# Side-chain changes in a minibinder against a peptidase M15B domain

The binder covers a mostly helical surface, bordered by loops, on a peptidase M15B domain-containing protein from Spirochaetota. This surface mixes aromatic and aliphatic side chains with charged groups and exposed backbone.

Target sequence, possibly one domain of the protein: MLERFHRENPGVGIFVRSSTRTFQDQRKIWNDKWDGTVLVNGVNLRKSIADPGKRAREILRYSSMPGTSRHHWGTDVDFNSLANSYFGKGKGKVIFDWLCAHGAEYGFCRPYTEGRQSGYNEEKWHWSYSPAAKIFLADWNKFVSGKAGTDAGAQFHGAREAWPLASLYVNSINEDCR

Starting binder, 65 residues: MNPLEFRLKLKSYIGKLLLKNGIKDEKVAKKALKVADKYSESGDYSEKNLKKAKKEVEKIIKKDS

Co-folded model of the target and the binder:
């Protein structure tokens, strides 16, 4: 896929910005935002949002809770930039338009498109290898319905308030990625 | 590690191999996931058992690639 892109679009660089994250990696990202160690949209959420349910929902605008990220599966990649505006003009638009036209030929789909009724905001950078990822989604849904899934959902800060939302966010994806 | 973490580490390995080898056959993905089911039933979520599970996955994917 990337070789063809570069052949057809000389002078435009597409690269993988982020791909695989472990449960521990995602737990640190989540906990740091929960605890106020890392700012969310310039705001210390520990100081600004006392209600744990509201704090969890605010973090979920920008980050998955541990155990629920598609980046755990090795099937999903973020290209170039984590800003939707990057893909609306210039080189970013060349990349995005090409991926929309040709990504499906290589088994890639966008899980977080505009216009979904729930879940994460749109992510133009996030592309998923659906031949594997759709099987892993079904597996996630089956596995977390059991005791092992329930125990895992208690392994991060604010989990009691956040984990009830896990299935909604995991399953609120573009139908092309199902 | 916890059961979900173990399963996700194994799924990450499976997913990378399927993507790297361009494998689109969902039967291969399902067969590889049965390794995760086997180790979930064992209750042993050690790094040693994760390494064993990864080797079983490699055999499945290499046979079908």
């Amino acid at each position: 896929m990337l070789e063809r892109f570069h052949r057809e679009n000389p002078g435009v660089g597409i690269f993988v910005r982020s791909s695989t994250r472990t449960f521990q990696d995602q737990r640190k990202i989540w906990n740091d935002k929960w605890d106020g160690t890392v700012l969310v949209n310039g705001v210390n959420l520990r100081k600004s949002i006392a209600d744990p349910g509201k704090r969890a929902r605010e973090i979920l605008r920008y980050s998955s809770m541990p155990g629920t990220s598609r980046h755990h599966w090795g099937t999903d990649v973020d290209f170039n930039s984590l800003a939707n505006s990057y893909f609306g003009k210039g080189k970013g638009k060349v990349i995005f338009d090409w991926l929309c036209a040709h990504g499906a030929e290589y088994g890639f789909c966008r899980p977080y498109t505009e216009g979904r009724q729930s879940g994460y905001n749109e992510e133009k950078w996030h592309w998923s290898y659906s031949p594997a990822a759709k099987i892993f989604l079904a597996d996630w849904n089956k596995f977390v319905s059991g005791k092992a899934g329930t125990d895992a959902g208690a392994q991060f800060h604010g989990a009691r308030e956040a984990w009830p939302l896990a299935s909604l966010y995991v399953n609120s994806i573009n139908e092309d990625c199902r | 590690m916890n059961p979900l973490e173990f399963r996700l580490k194994l799924k990450s390995y499976i997913g990378k191999l399927l993507l790297k080898n361009g494998i689109k056959d969902e039967k291969v993905a399902k067969k590889a996931l049965k390794v995760a089911d086997k180790y979930s039933e064992s209750g042993d979520y050690s790094e040693k058992n994760l390494k064993k599970a990864k080797k079983e996955v490699e055999k499945i994917i290499k046979k079908d690639s």

Binder helix 1 supplies most of the starting interface, while the following loop and helix 2 lie along target residues Y129 to D139. Structures and effects on binding are all computational predictions, untested by experiment. Each round alters the baseline, the highest-ranked design so far, and is compared with it.

## 1. L4K/I14F/I23V

L4K/I14F/I23V ranks level with the baseline and is not kept. In helix 1, K4 trades packing on target F143 and A152 for a salt bridge to D151, but lies near the like-charged target K147, so the effects may cancel. F14 only grazes target F136, where I14 packs, and V23 retains the loop's backbone hydrogen bond to target Y129.

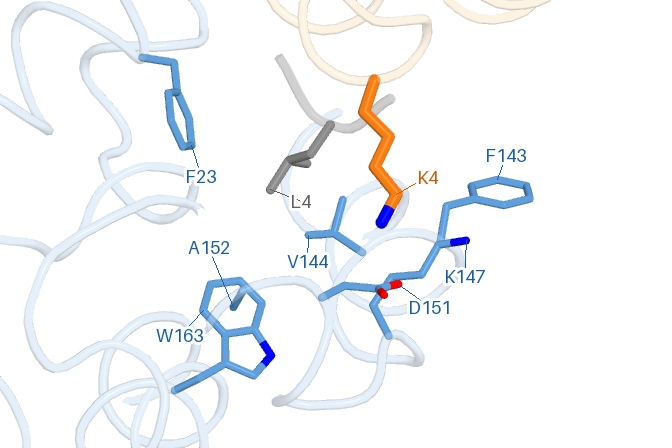
L4K near target F143, K147 and D151, with the old side chain gray, the new one orange and target residues blue. Here and below, any dashes link polar atoms that lie close in one sampled model; a bond that most other predictions lack is treated as absent in the text.

## 2. S12G/K16E/L19I

S12G/K16E/L19I, all in helix 1, ranks higher and becomes the baseline. Where S12 makes only glancing contact, G12 forms a backbone-to-backbone hydrogen bond with target H72. E16 adds hydrogen bonds to target T20 and, through its backbone, G74. I19 holds target T75 and Y129 but loses F108. Glycine may let the helix approach more closely, although this round does not separate the changes.

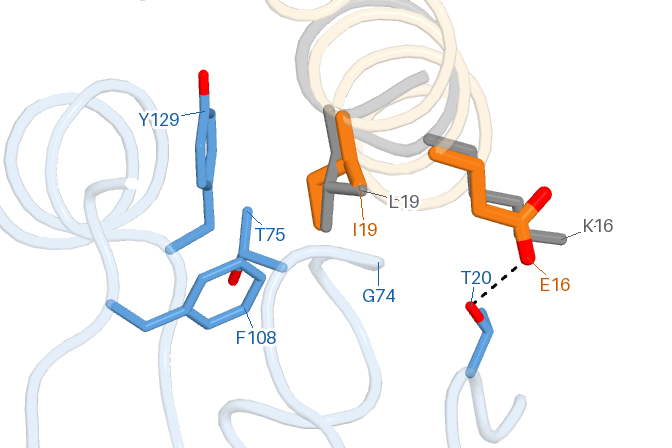
L19I and K16E with target T20, G74, T75, F108 and Y129.

## 3. N2F

N2F ranks higher and is carried forward. In the binder's N-terminal loop, a hydrogen bond to target Q155 gives way to packing against F23, A152 and Q155 of the target. The predicted gain belongs to this change alone, probably because the ring buries nonpolar surface that asparagine leaves open.

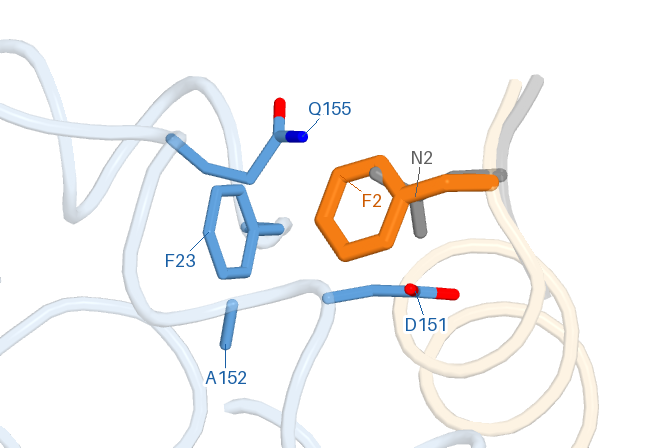
N2F beside target F23, A152 and Q155.

## 4. G12R/I23W/K24W

With G12R/I23W/K24W the design ranks far lower, and the baseline stands. R12 reaches target T20 but loses the backbone bond to H72, while binder E16 loses its hydrogen bonds. In the loop, W23 releases target Y129, and W24 exchanges a bond to the target E105 backbone for broader packing between Y129 and F136. The added bulk plausibly disrupts a close backbone fit.

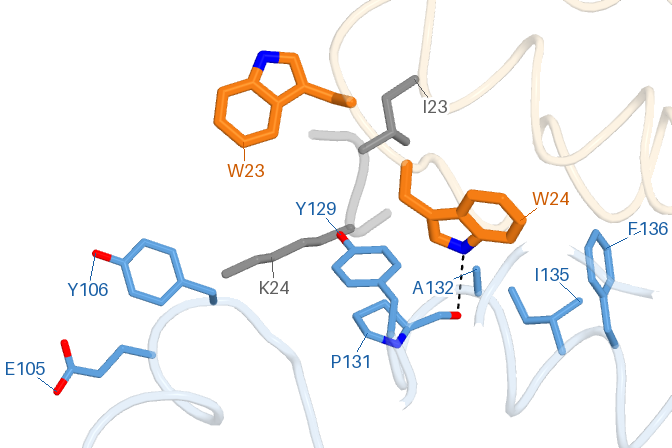
K24W and I23W with target E105, Y129, P131 and F136.

## 5. L4M

L4M leaves the ranking essentially unchanged and is not adopted. Methionine preserves the leucine contacts with target F143 and W163 and adds A152. The site appears to accept either of these similarly sized hydrophobic side chains.

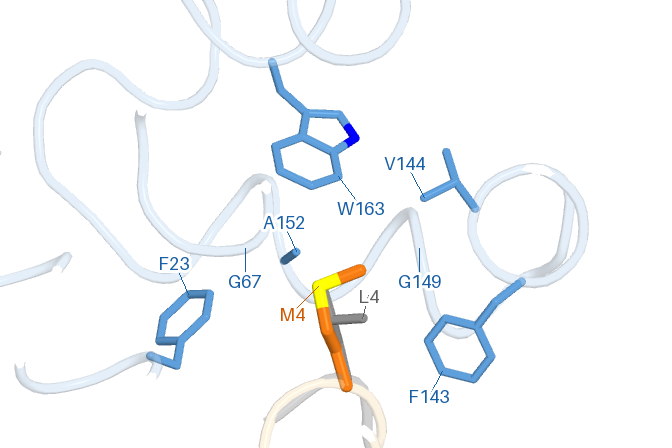
L4M among target F143, A152 and W163.

## 6. K11V/I23L/E26R

K11V/I23L/E26R ranks alongside the baseline, which stays. V11 gives up a salt bridge to target D139 and a hydrogen bond to the F136 backbone, resting instead against target W73 and F136. R26, in helix 2, loses the salt bridge to target K134, while L23 gains target P131 and A132. New nonpolar contact may offset the polar losses.

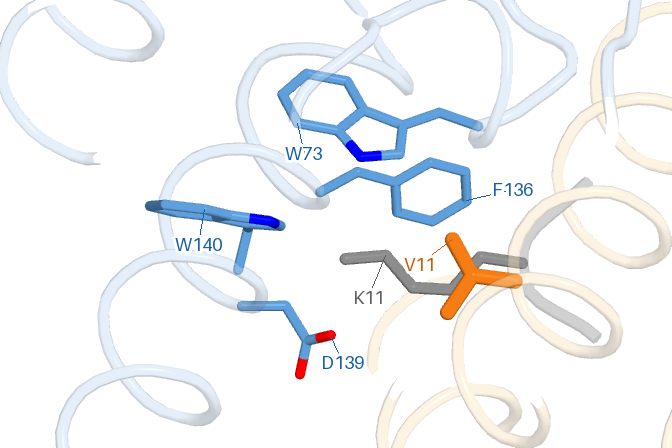
K11V with target W73, F136 and D139.

## 7. L8S/G15Y/A29M

L8S/G15Y/A29M ranks lower and is discarded. In helix 1, S8 loses target G67, and Y15 spreads across target G74, T75, Y129, A132 and F136. M29 extends the contacts of helix 2 from target I135 to A132 and F136. The hydrogen bonds from binder G12 to target H72 and binder E16 to target T20 disappear, suggesting that tyrosine props the helix away.

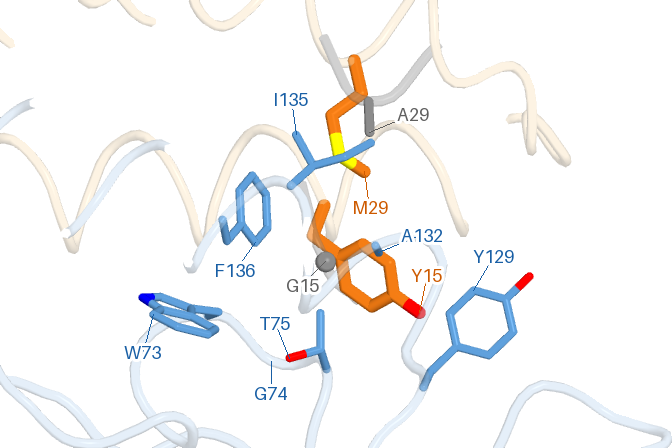
G15Y and A29M with target G74, T75, Y129, I135 and F136.

## 8. L8A/A29V/S40L

The L8A/A29V/S40L variant ranks far lower and is dropped. A8 still meets target H72 but not G67, and binder K11 and K24 lose their hydrogen bonds to the target backbone. V29 adds target A132 and F136, whereas L40 in helix 2 finds no stable partner. Shortening L8 is a plausible cause, though it is not isolated.

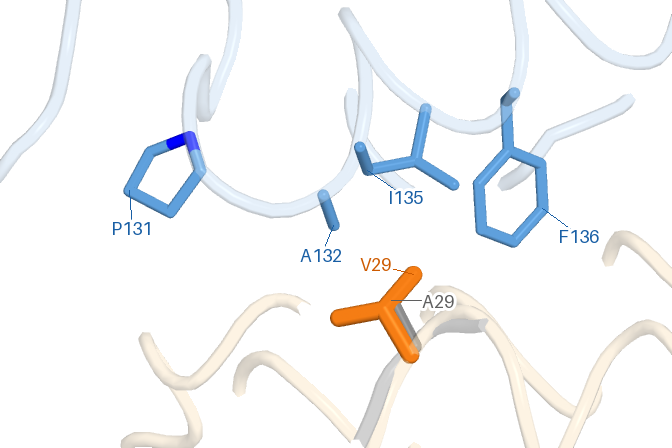
A29V beside target A132, I135 and F136.

## 9. E16D

E16D makes no appreciable difference to the ranking, so glutamate stays. The shorter aspartate retains the hydrogen bonds to target T20 and G74 but no longer packs against T20, which suggests that this packing contributes little.

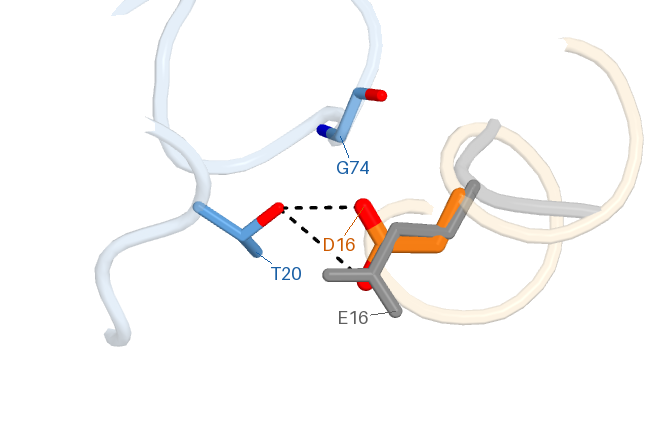
E16D with target T20 and G74.

## 10. R7N/E16Q/A29D

R7N/E16Q/A29D ranks far lower and is rejected. In helix 1, N7 loses the salt bridge to target D139, and Q16 the backbone bond to target G74. Binder K11 also loses its bond to the target F136 backbone. D29 sets a carboxylate against hydrophobic target I135, where shedding water is likely to be costly.

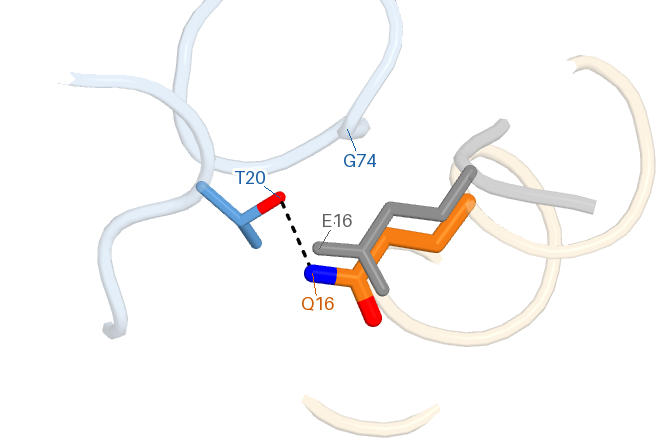
E16Q with target T20 and G74.

## 11. L8A/K24E/A29F

After L8A/K24E/A29F the design ranks far lower, leaving the baseline in place. A8 scarcely reaches target H72. E24 cannot donate lysine's hydrogen bond to the target E105 backbone and also leaves Y106 and P131. F29 gains target P131 and A132, but nearby binder E26 loses its salt bridge to target K134, perhaps because the ring shifts helix 2.

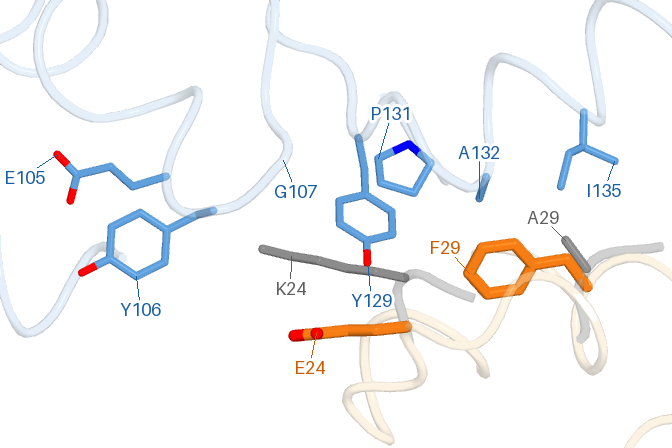
K24E and A29F with target E105, Y106, P131 and I135.

## 12. E16K

E16K, a return to the starting residue, ranks about the same and is not kept. Lysine lies against target G74 without the hydrogen bonds to T20 and G74. These bonds therefore seem dispensable, and the gain in round 2 more likely comes from S12G, L19I or both.

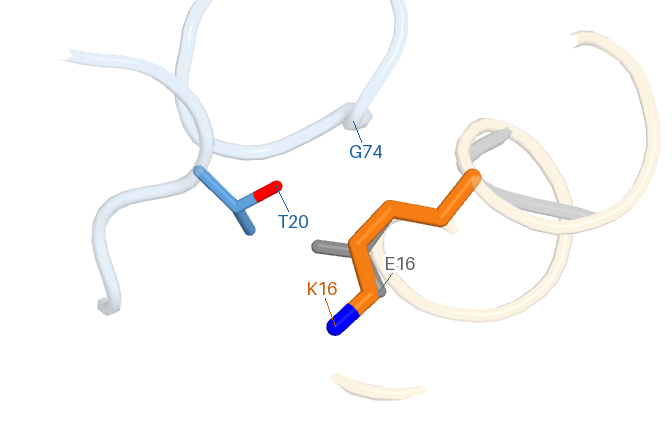
E16K with target T20 and G74.

## 13. P3F/E26L/K30M

P3F/E26L/K30M ranks lower and is set aside. At the start of helix 1, F3 covers target F143, K147 and A148 while binder L4 loses F143, so the neighbors may compete. L26 contacts target P131, K134 and I135 but forfeits the K134 salt bridge. M30 simply preserves contact with target I135.

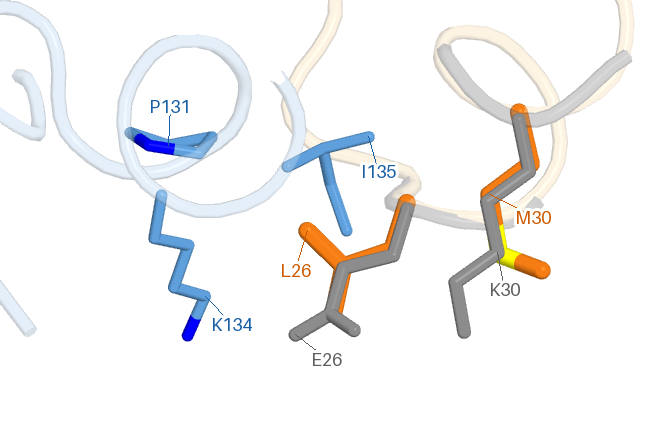
E26L and K30M near target P131, K134 and I135.

## 14. L4F/A29V/D64H

L4F/A29V/D64H ranks higher, and all three changes enter the baseline. Where L4 meets target F143 and W163, F4 sits among G67, W140, F143, A148 and A152, apparently filling this hydrophobic site more fully. V29 adds target A132 to its I135 contact. Position 64, in helix 3, has no stable target contact before or after. The contacts point to F4 or V29 without distinguishing them.

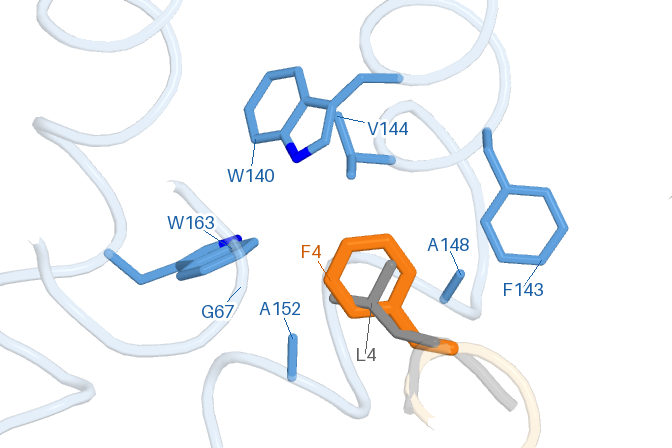
L4F among target G67, W140, F143, A148 and A152.

## 15. P3A/K9A/S40E

P3A/K9A/S40E ranks on a par with the baseline and is not retained. A3 loses a marginal contact with target D151, A9 loses packing on target T22, and E40 settles against target F143. These positions appear peripheral, although small effects could be cancelling.

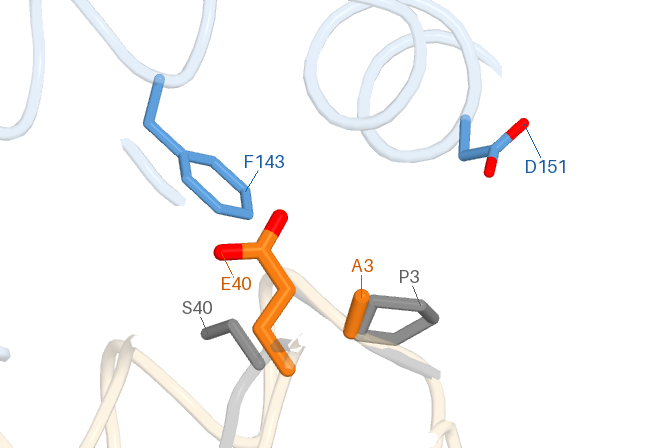
S40E and P3A with target F143 and D151.

## 16. L8D/K11M/I23M

The L8D/K11M/I23M design ranks far lower and is discarded. D8 hydrogen bonds to the backbone of target F23 but leaves G67, and probably pays for placing a charge in the leucine's site. M11 retains packing on target F136 without lysine's polar bonds, and M23 keeps the backbone bond to target Y129. Since round 6 tolerates nonpolar replacements at 11 and 23, L8D is the likeliest cause.

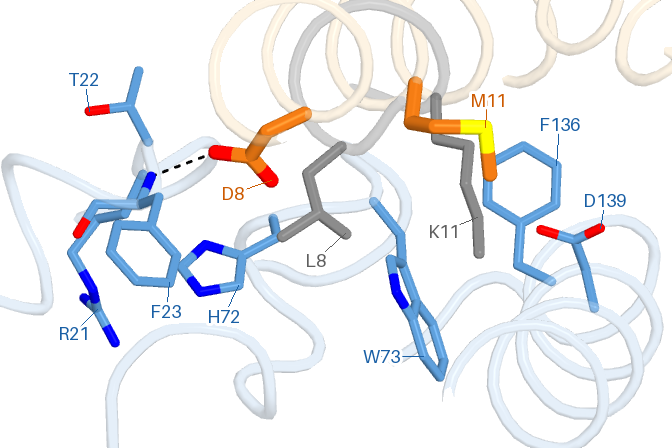
K11M and L8D with target T22, F23, H72, F136 and D139.

## 17. R7V/G12D/I23L

R7V/G12D/I23L ranks far lower, so the baseline holds. V7 keeps target F143 but loses the D139 salt bridge. D12 replaces the backbone bond to target H72 with hydrogen bonds to T20 and G74, while L23 still bonds to target Y129. Binder F4 and L8 slip off target W140 and G67, respectively, consistent with a displaced helix 1.

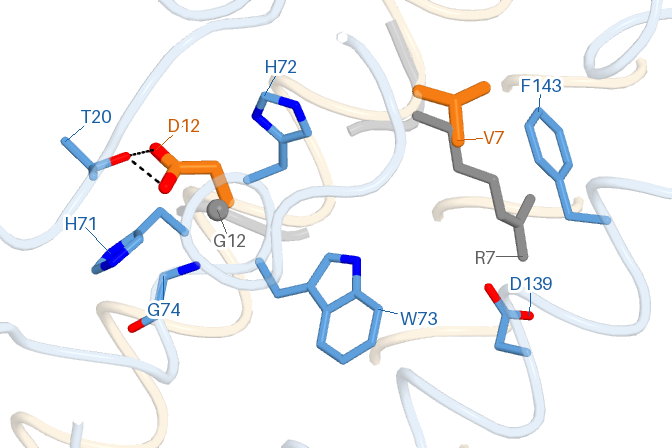
G12D and R7V with target T20, H72, G74, D139 and F143.

## 18. E5S/R7I/L33Q

E5S/R7I/L33Q ranks lower and is not adopted. S5 in helix 1 maintains the hydrogen bond to target Q24, and Q33 in helix 2 still lies on target F136 and D139, though it is more polar than leucine. I7 loses the salt bridge to target D139, binder K11 loses target F136, and binder F4 loses target W140. Arginine may help to hold helix 1 in position.

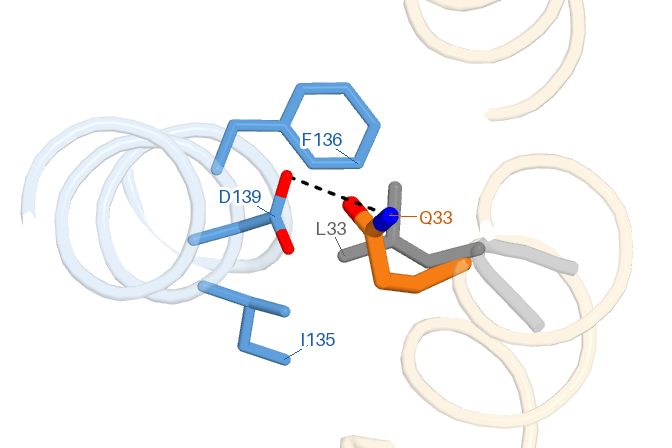
L33Q beside target I135, F136 and D139.

## The final design and the target's preferences

The best design is that of round 14, which carries N2F/L4F/S12G/K16E/L19I/A29V/D64H. It ranks far higher than the start, and its interface is predicted with confidence.

Final sequence: MFPFEFRLKLKGYIGELLIKNGIKDEKVVKKALKVADKYSESGDYSEKNLKKAKKEVEKIIKKHS

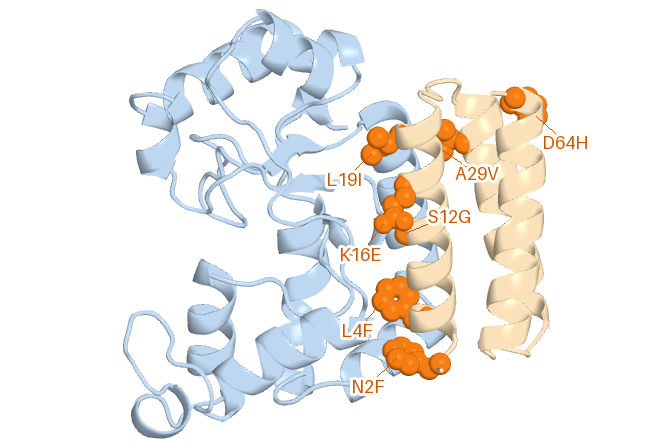
The final complex, with the target pale blue, the binder pale orange and side chains that differ from the start as orange spheres.

The predictions favor a closely seated helix 1 with aromatic residues at its N-terminal end. Binder F2, against target F23 and Q155, is the only gain traced to a single change. F4, near target W140 and F143, and I19, on target T75, F108 and Y129, each belong to a favorable combination. Between them, the predictions favor arginine at 7 to pair with target D139, leucine at 8 against target G67 and H72, and glycine at 12 and 15, where room seems limited. Every variant replacing one of these four ranks lower, though always with other changes present.

Beyond helix 1, the favored design bonds to target Y129 through the backbone of position 23 and to the target E105 backbone through lysine at 24. It also places a compact hydrophobic residue at 29 against target A132 and I135. Binder position 16 accepts either charge, and the salt bridges of K11 and E26 can be lost in at least one combination without predicted cost.

The predictions disfavor combinations that put acidic residues at binder positions 8 or 29, shorten L8, remove the charge of R7, or add bulk at 12, 15 or both loop positions 23 and 24. Added hydrophobic contact appears to help predicted binding only where it leaves the close fit of helix 1 intact.